# Fitting a helical minibinder to a Paracoccus DnaA domain

A tyrosine sits in the middle of this site, with a cluster of arginines on one side and a partly hydrophobic helix face on the other. The target is the chromosomal replication initiator DnaA C-terminal domain-containing protein from Paracoccus. All structures and effects on binding here come from a prediction model, not from measurement.

Target sequence: MRNRPSVDDVREIVRGVSVETGVEADLICSNGRARTVVNARRLAMRRARHARASYLTISEALGVAHTSVIRTLVRNEELDARAPIDAETKAKLMPFMRLGGRWSPLTIDDYARRAAMATHEARRAIAELLRIGMVVSCGDRVVAVYELTDAAREVQQ

Starting binder, 81 residues: GALAARIQETADNIRDTKQDIVEVKMLLRQGRREQRERRRTGSKEKTEAQSDEEERLMKITISMLKAELAALQAKLAALQA

Predicted structure:
């Protein structure tokens, strides 16, 4: 297919999801937070993205913010990526694991210390993990802190 | 044939990826603009705890957009190789 789906095409996808899930299309296209409504909305976004709809088209069709669409779809792609992570990436994730298999958020300095590398090397490693979606920043006003995404936690288990 | 179909599919994927990159860059500019505006004006109807939580969520959103942009750029490079 050469053309990307239109807003109307995505709304048709929403109607299909409505029939399948039993969630009214108006609720799918709302900011409702009930688990069944949120799940139906995420399914509609997933199907629209599978059909190659742009983020802006999905946002307009469902009446949700662009960043909410991207956040949902990025999370879904991370969870759906079940391909083995290469050994280099697994090694970069190991400093986040504490004794007993628990994961902890780290500053860049904490990461460097655990990985026995220079701080500038730790910055590059964290930047790469950010780029491929294995960690996210959750830092406060003073010091940035990085933690594993759900996808990264699953592949380390 | 099969070759022509693969060439067309790759071309479509390149175009879609370039459009996604443009959209994410636009959203990053918007997010950074909103972050600066919030710091300058603030919301008079929000508590301090609500304002701190919104700032945290905005920072997470911007970081996620940066990560998505990098992923899209890597995808584009792979498609063009």
């Amino acid at each position: 297919m050469r053309n990307r789906p239109s807003v109307d095409d995505v709304r048709e996808i929403v109607r299909g999801v409505s029939v399948e899930t039993g969630v009214e299309a108006d609720l799918i296209c709302s900011n409702g937070r009930a688990r069944t409504v949120v799940n139906a909305r995420r399914l509609a976004m997933r199907r629209a993205r599978h059909a190659r709809a742009s983020y802006l088209t999905i946002s307009e069709a469902l009446g949700v913010a662009h960043t909410s669409v991207i956040r949902t779809l990025v999370r879904n792609e991370e969870l759906d990526a079940r391909a083995p992570i290469d050994a280099e990436t697994k090694a970069k994730l190991m400093p986040f694991m504490r004794l007993g298999g628990r994961w902890s958020p780290l500053t860049i300095d904490d990461y460097a210390r655990r990985a026995a590398m220079a701080t500038h090397e730790a910055r590059r490693a964290i930047a790469e993990l950010l780029r491929i979606g294995m960690v996210v920043s959750c830092g406060d006003r003073v010091v940035a802190v990085y933690e594993l995404t759900d996808a990264a936690r699953e592949v380390q288990q | 044939g099969a070759l022509a179909a693969r060439i067309q599919e790759t071309a479509d994927n390149i175009r879609d990826t370039k459009q996604d990159i443009v959209e994410v860059k636009m959203l990053l500019r918007q997010g950074r603009r909103e972050q600066r505006e919030r710091r300058r004006t603030g919301s008079k109807e929000k508590t301090e705890a609500q304002s701190d939580e919104e700032e945290r969520l905005m920072k997470i959103t911007i970081s996620m957009l940066k990560a998505e942009l990098a992923a899209l750029q890597a995808k584009l490079a792979a498609l063009q190789a």

The binder's first helix runs past the target's R2, R4, R49, R52, Y55 and L56, while its second meets T67, I70, R71 and V74. Substitutions are always in the binder, and the residues they contact are the target's. Each variant is compared with the parent sequence, the best design so far, and is carried forward only where stated.

## 1. D16E+I60W

Binder D16 forms salt bridges with R4 and R52, while I60 has no steady contact. The prediction for this pair is a large improvement on the start, and it becomes the parent sequence. E16 now bridges R2 and R52, and W60 rests against R71. Longer acidic reach or added aromatic surface could each help.

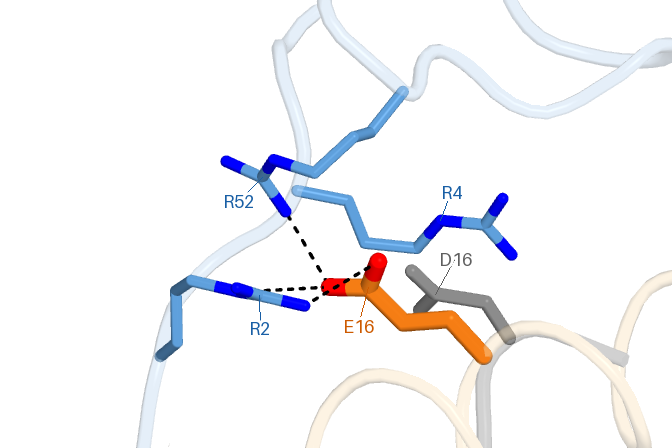
D16E with target R2, R4 and R52, with the old side chain gray, the new one orange and target residues blue. Each close-up shows one of several predicted models, with close polar atoms joined by dashes; some don't hold up in repeat predictions, and the text doesn't count them.

## 2. E23P+E68D

Binder E23 hydrogen-bonds to the backbone of Y55 and L56, and E68 to Y55. Carrying both substitutions, the binder probably binds much like the parent sequence. Its pose is different, however: P23 meets H66 and I70, and D68 only grazes R4. The tie therefore says little about replacing E23 within the original arrangement.

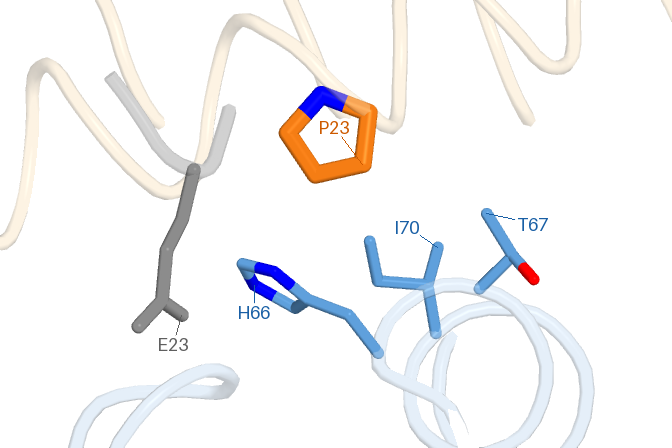
E23P with target H66, T67 and I70, the old binder overlaid on the new pose.

## 3. D20L+E68R

Binder D20 pairs with R4 and R49, while E68 touches Y55, I70 and V74 near the like-charged E77. Binding is expected to fall sharply, and the model cannot place the binder reliably. Leucine cannot form salt bridges, and an added arginine may be unwelcome at this positive site.

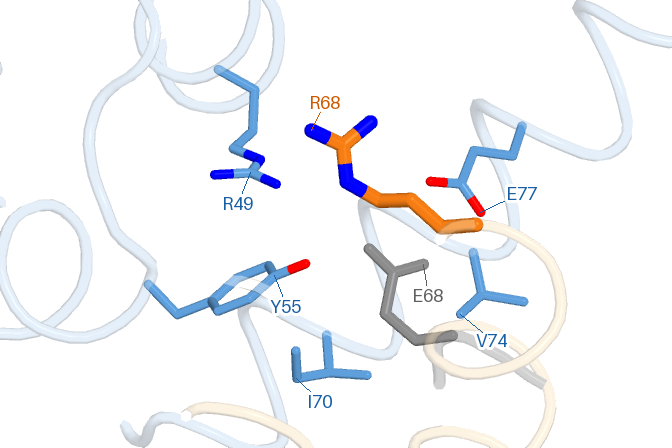
E68R overlaid on the earlier pose, with target R49, Y55, I70, V74 and E77.

## 4. D12Y+R15Q

Binder D12 lies against R2, and R15 touches M1 and hydrogen-bonds to R2's backbone. Against the parent sequence, predicted binding is weaker. Y12 contacts M1 and R2, but Q15 retains only M1. Losing the backbone bond, or the acid beside R2, may be the cost.

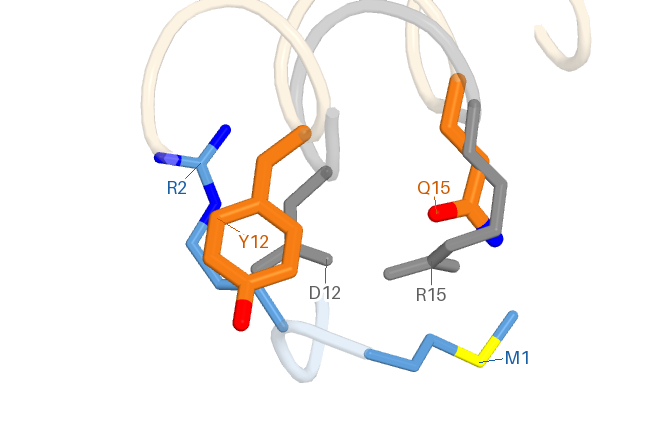
D12Y+R15Q with target M1 and R2.

## 5. E16D+L27F

Binder E16 bridges R2 and R52, and L27 touches H66. According to the prediction, this variant holds the target about as well as the parent sequence. D16 pairs with R2, R4 and R52, F27 spreads across Y55, L56, H66 and I70, and binder D20 loses contact with Y55. Gains and losses may cancel.

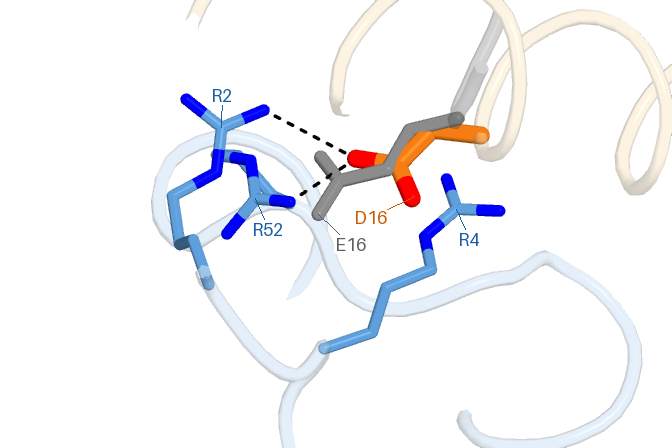
E16D with target R2, R4 and R52.

## 6. R15D+D20S

Binder R15 holds R2's backbone, and D20 sits between R4 and R49. For predicted binding, the pair is highly detrimental, leaving no dependable complex. Serine is short and uncharged, so it probably cannot stand in for D20, though R15D may contribute too.

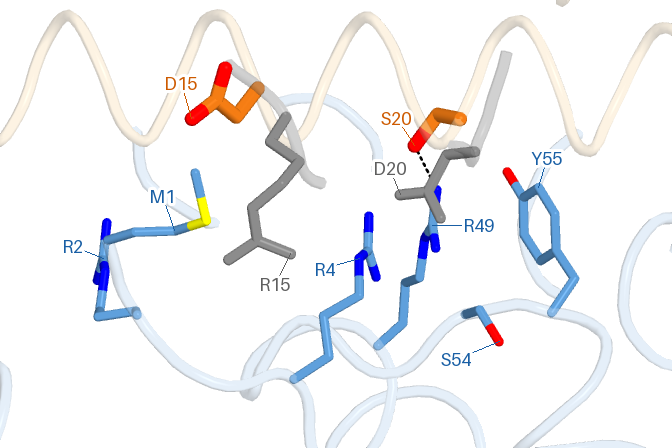
R15D+D20S with target M1, R2, R4, R49, S54 and Y55.

## 7. E9Y+E23W

Binder E9 only brushes R2, whereas E23 bonds to the backbone of Y55 and L56. The prediction is a large regression, with the binder's position unresolved. Exposed backbone NH groups at the start of a helix suit a carboxylate, and a bulky indole probably cannot fill that role.

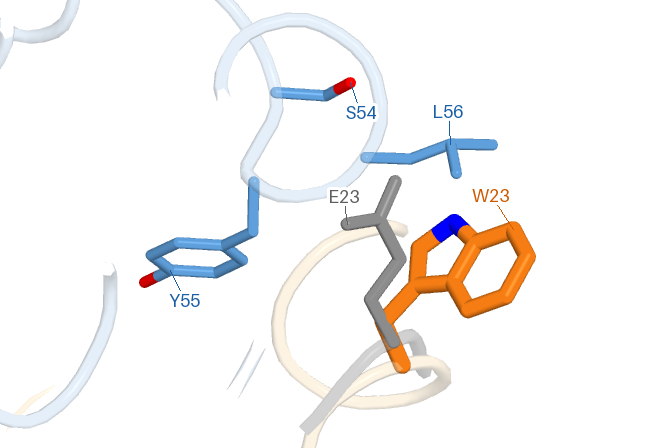
E23W overlaid on the earlier pose, with target S54, Y55 and L56.

## 8. E16D+D20A

Binder E16 pairs with R2 and R52, and D20 with R4 and R49. With these substitutions the binder is probably far weaker, and no trustworthy pose emerges. Since E16D was tolerated in variant 5, suspicion falls on the missing D20 carboxylate, also absent in variants 3 and 6.

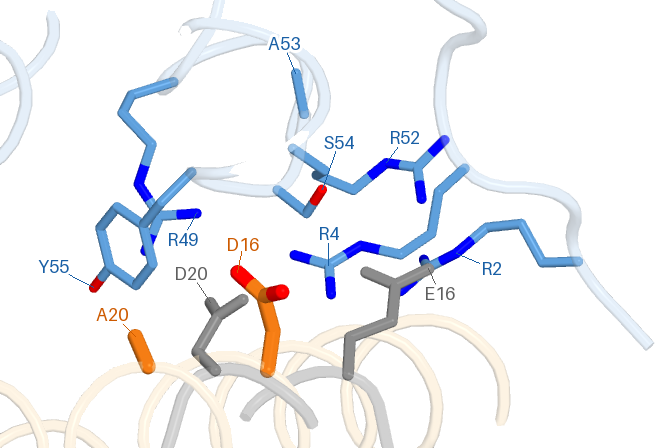
E16D+D20A overlaid on the earlier pose, with target R2, R4, R49, R52, A53, S54 and Y55.

## 9. Q19E+L27F

Binder Q19 hydrogen-bonds to R4, and L27 touches only H66. Binding is expected to rise greatly, and this variant becomes the parent sequence. E19 makes a salt bridge with R4, while F27 covers Y55, L56, H66 and I70. The pose shifts, bringing binder N13 onto R52 and taking W60 off R71. F27 brought no net gain in variant 5, so any benefit may depend on the accompanying residues or the shift.

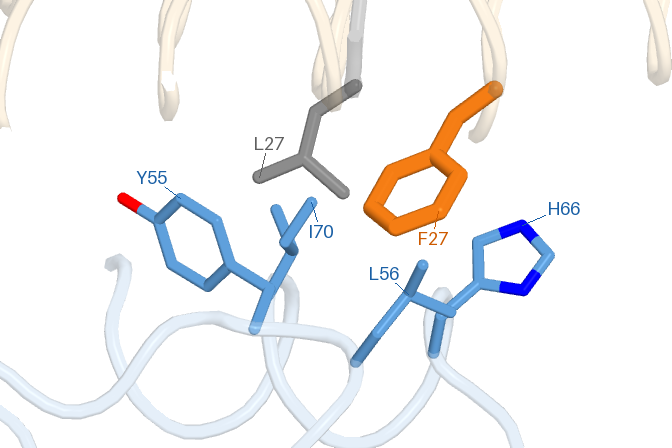
L27F with target Y55, L56, H66 and I70, the old binder overlaid on the new pose.

## 10. E23R+L57F

Binder E23 still holds the Y55 and L56 backbone, and L57 lies against R71 and V74. Next to the parent sequence, predicted binding is far weaker, with no credible placement. Arginine reverses the charge where an acceptor seems preferred, and phenylalanine may also crowd the target helix.

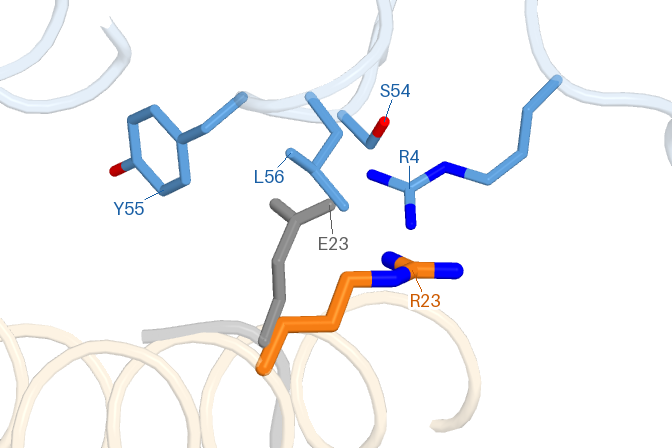
E23R overlaid on the earlier pose, with target R4, S54, Y55 and L56.

## 11. E19Q+W60T

Binder E19 pairs with R4, and W60 now lies across V74, E77 and E78. The model finds this variant no better or worse at holding the target. Q19 keeps a hydrogen bond to R4, T60 just reaches V74, and binder T61 picks up I70. Neither the charge at 19 nor the ring at 60 appears essential here.

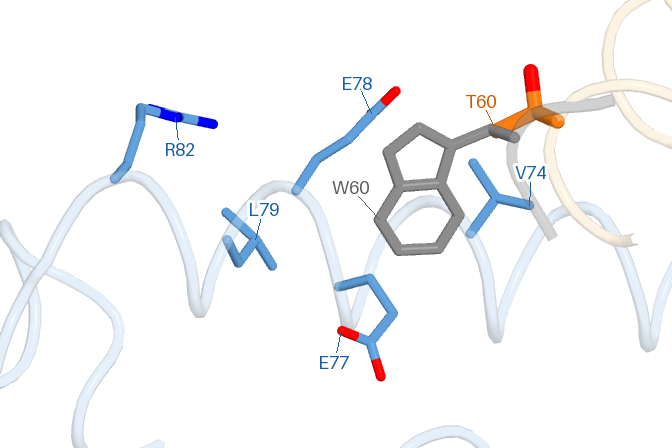
W60T with target V74, E77, E78, L79 and R82.

## 12. D12Q+E53Y

Binder D12 touches M1 and bonds to R2's backbone, while E53 forms a salt bridge with R71. As far as predicted binding goes, the pair is detrimental. Q12 keeps only M1, Y53 meets P84, and the shifted pose separates binder N13 from R2 and R52. Removing acids from beside arginines is a plausible cause.

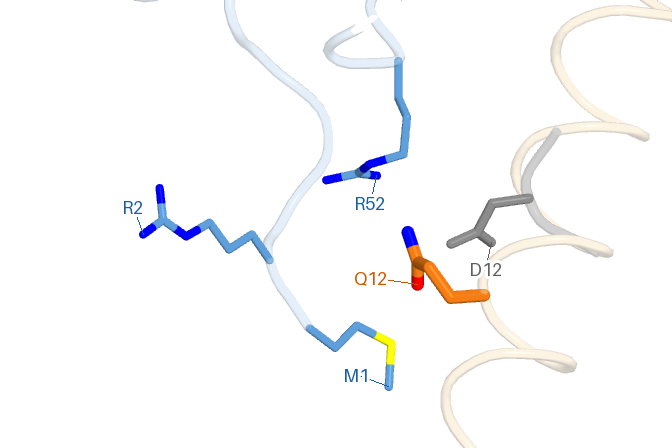
D12Q with target M1, R2 and R52, the old binder overlaid on the new pose.

## 13. E9Y+M58H

Binder E9 is marginal to the interface near R2, and M58 sits against T67 and I70. The prediction is a regression from the parent sequence. Y9 is just as marginal, H58 makes no lasting contact, and the pose shifts. Histidine probably suits this patch less well than flexible, nonpolar methionine.

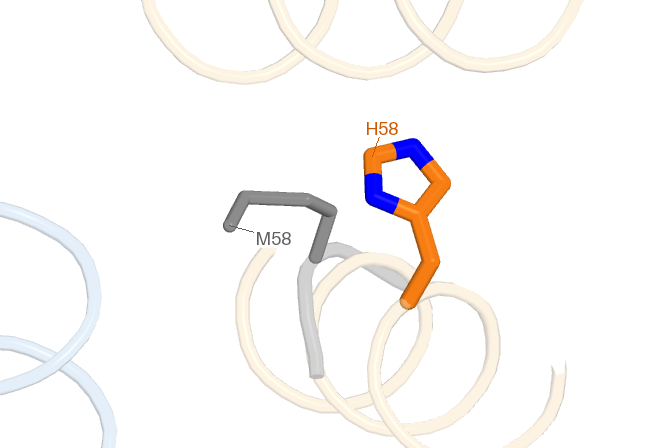
M58H with the old binder overlaid on the new pose, and no target residue near enough to draw.

## 14. T17I+E53D

Binder T17 hydrogen-bonds to R52, and E53 pairs with R71. Carrying these changes, the binder is probably weaker. The pose shifts and neither new residue keeps a steady contact. Isoleucine lacks the hydroxyl, and aspartate may be too short to reach R71.

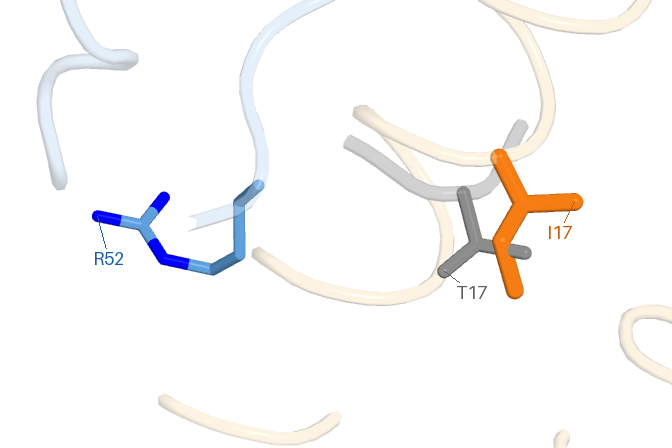
T17I with target R52.

## 15. E23Q+M58W

Binder E23 engages the Y55 and L56 backbone, and M58 meets T67 and I70. Binding is expected to drop steeply. In a different pose, Q23 lies against H66, T67 and I70, and W58 against R71 and V74. The lost charge or the added bulk could drive the move, though proline at 23 also accompanied a new pose without this penalty.

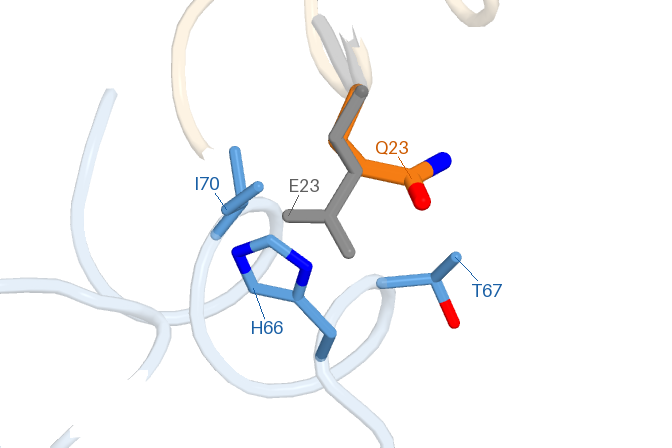
E23Q with target H66, T67 and I70, the old binder overlaid on the new pose.

## 16. W60T+T61L

Binder W60 covers V74, E77 and E78, while T61 touches Y55. Predicted binding is about equivalent to that of the parent sequence. T60 skims V74, and L61 reaches Y55, I70 and V74. Leucine seems to fit this hydrophobic surface, but brings no net gain in this pairing.

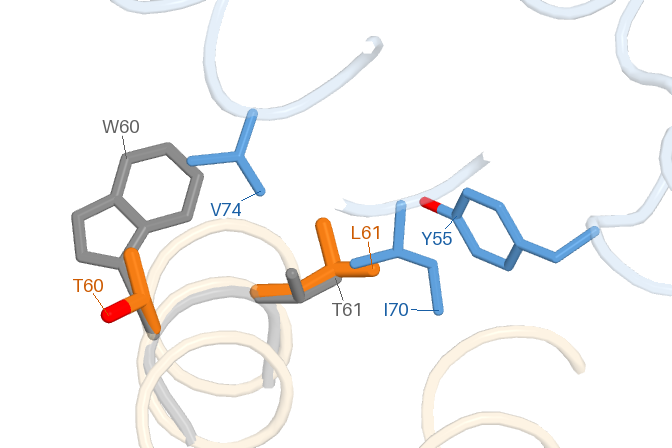
W60T+T61L with target Y55, I70 and V74, the old binder overlaid on the new pose.

## 17. E16D+W60T

Binder E16 bridges R2 and R52, and W60 rests on V74, E77 and E78. According to the prediction, the hold on the target is about unchanged. D16 adds a salt bridge with R4, T60 makes little contact, and binder E53 loses R71. Either acid appears workable at 16.

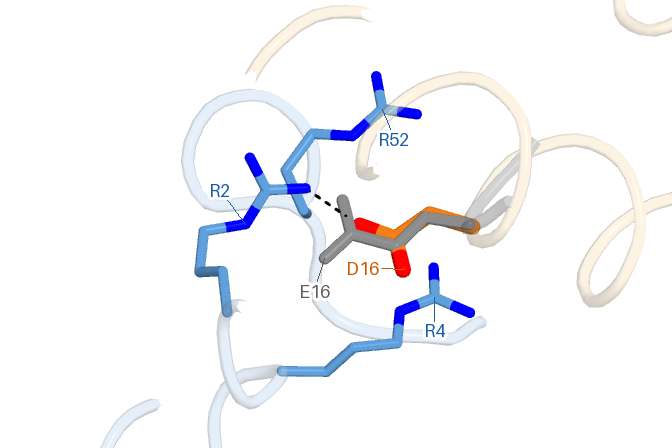
E16D with target R2, R4 and R52.

## 18. E16D+M64V

Binder E16 pairs with R2 and R52, and M64 only grazes Y55. For predicted binding, this combination is detrimental. D16 again engages R2, R4 and R52, and V64 brushes V74, but the pose shifts and binder T17 loses R52 while L57 loses V74. The substituted residues' own contacts do not explain the decline, though valine's poor helix propensity might matter.

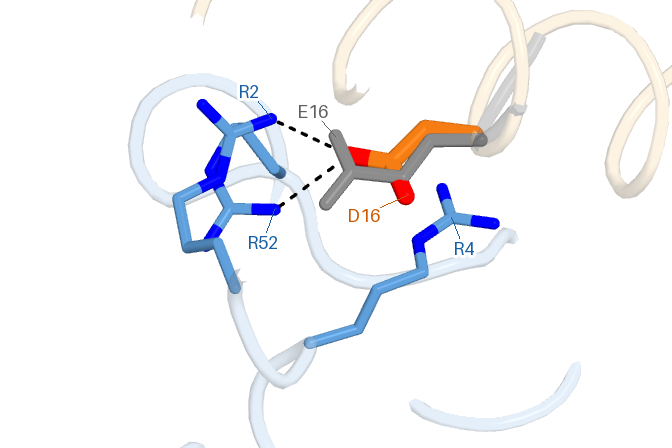
E16D with target R2, R4 and R52, the old binder overlaid on the new pose.

## What the target wants

The best design is variant 9, carrying D16E+Q19E+L27F+I60W. It has a confidently modelled interface and is predicted to bind far better than the start.

Final sequence: GALAARIQETADNIRETKEDIVEVKMFLRQGRREQRERRRTGSKEKTEAQSDEEERLMKWTISMLKAELAALQAKLAALQA

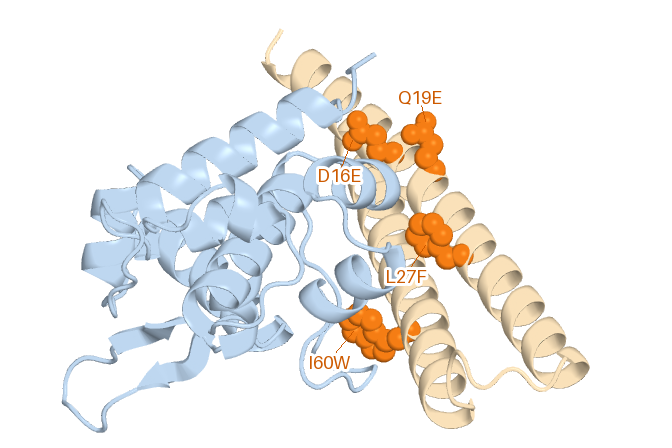
The final complex, with the target pale blue, the binder pale orange and side chains that differ from the start as orange spheres.

The predictions favor an acidic first helix facing the target's arginines. The strongest case is binder D20, between R4 and R49, since every variant replacing it loses a reliable pose. Position 16 takes either acid, and 19 takes glutamate or glutamine. Glutamate at 23 suits the Y55 and L56 backbone, and no replacement is seen to preserve the pose.

They also favor nonpolar cover over the target's Y55, L56, H66 and I70, supplied by binder F27, with M58 against T67 and I70. Position 60 tolerates threonine despite tryptophan's broader contacts, and 61 tolerates leucine. Around this core, binder D12 and R15 hold R2's backbone, T17 bonds to R52 and E53 reaches R71.

Because substitutions came in pairs, individual assignments remain inferences. On that basis, the predictions argue against removing the acid at 20, putting bulky or positive residues at 23, replacing methionine at 58 with a ring or at 64 with valine, and stripping away the surrounding polar contacts.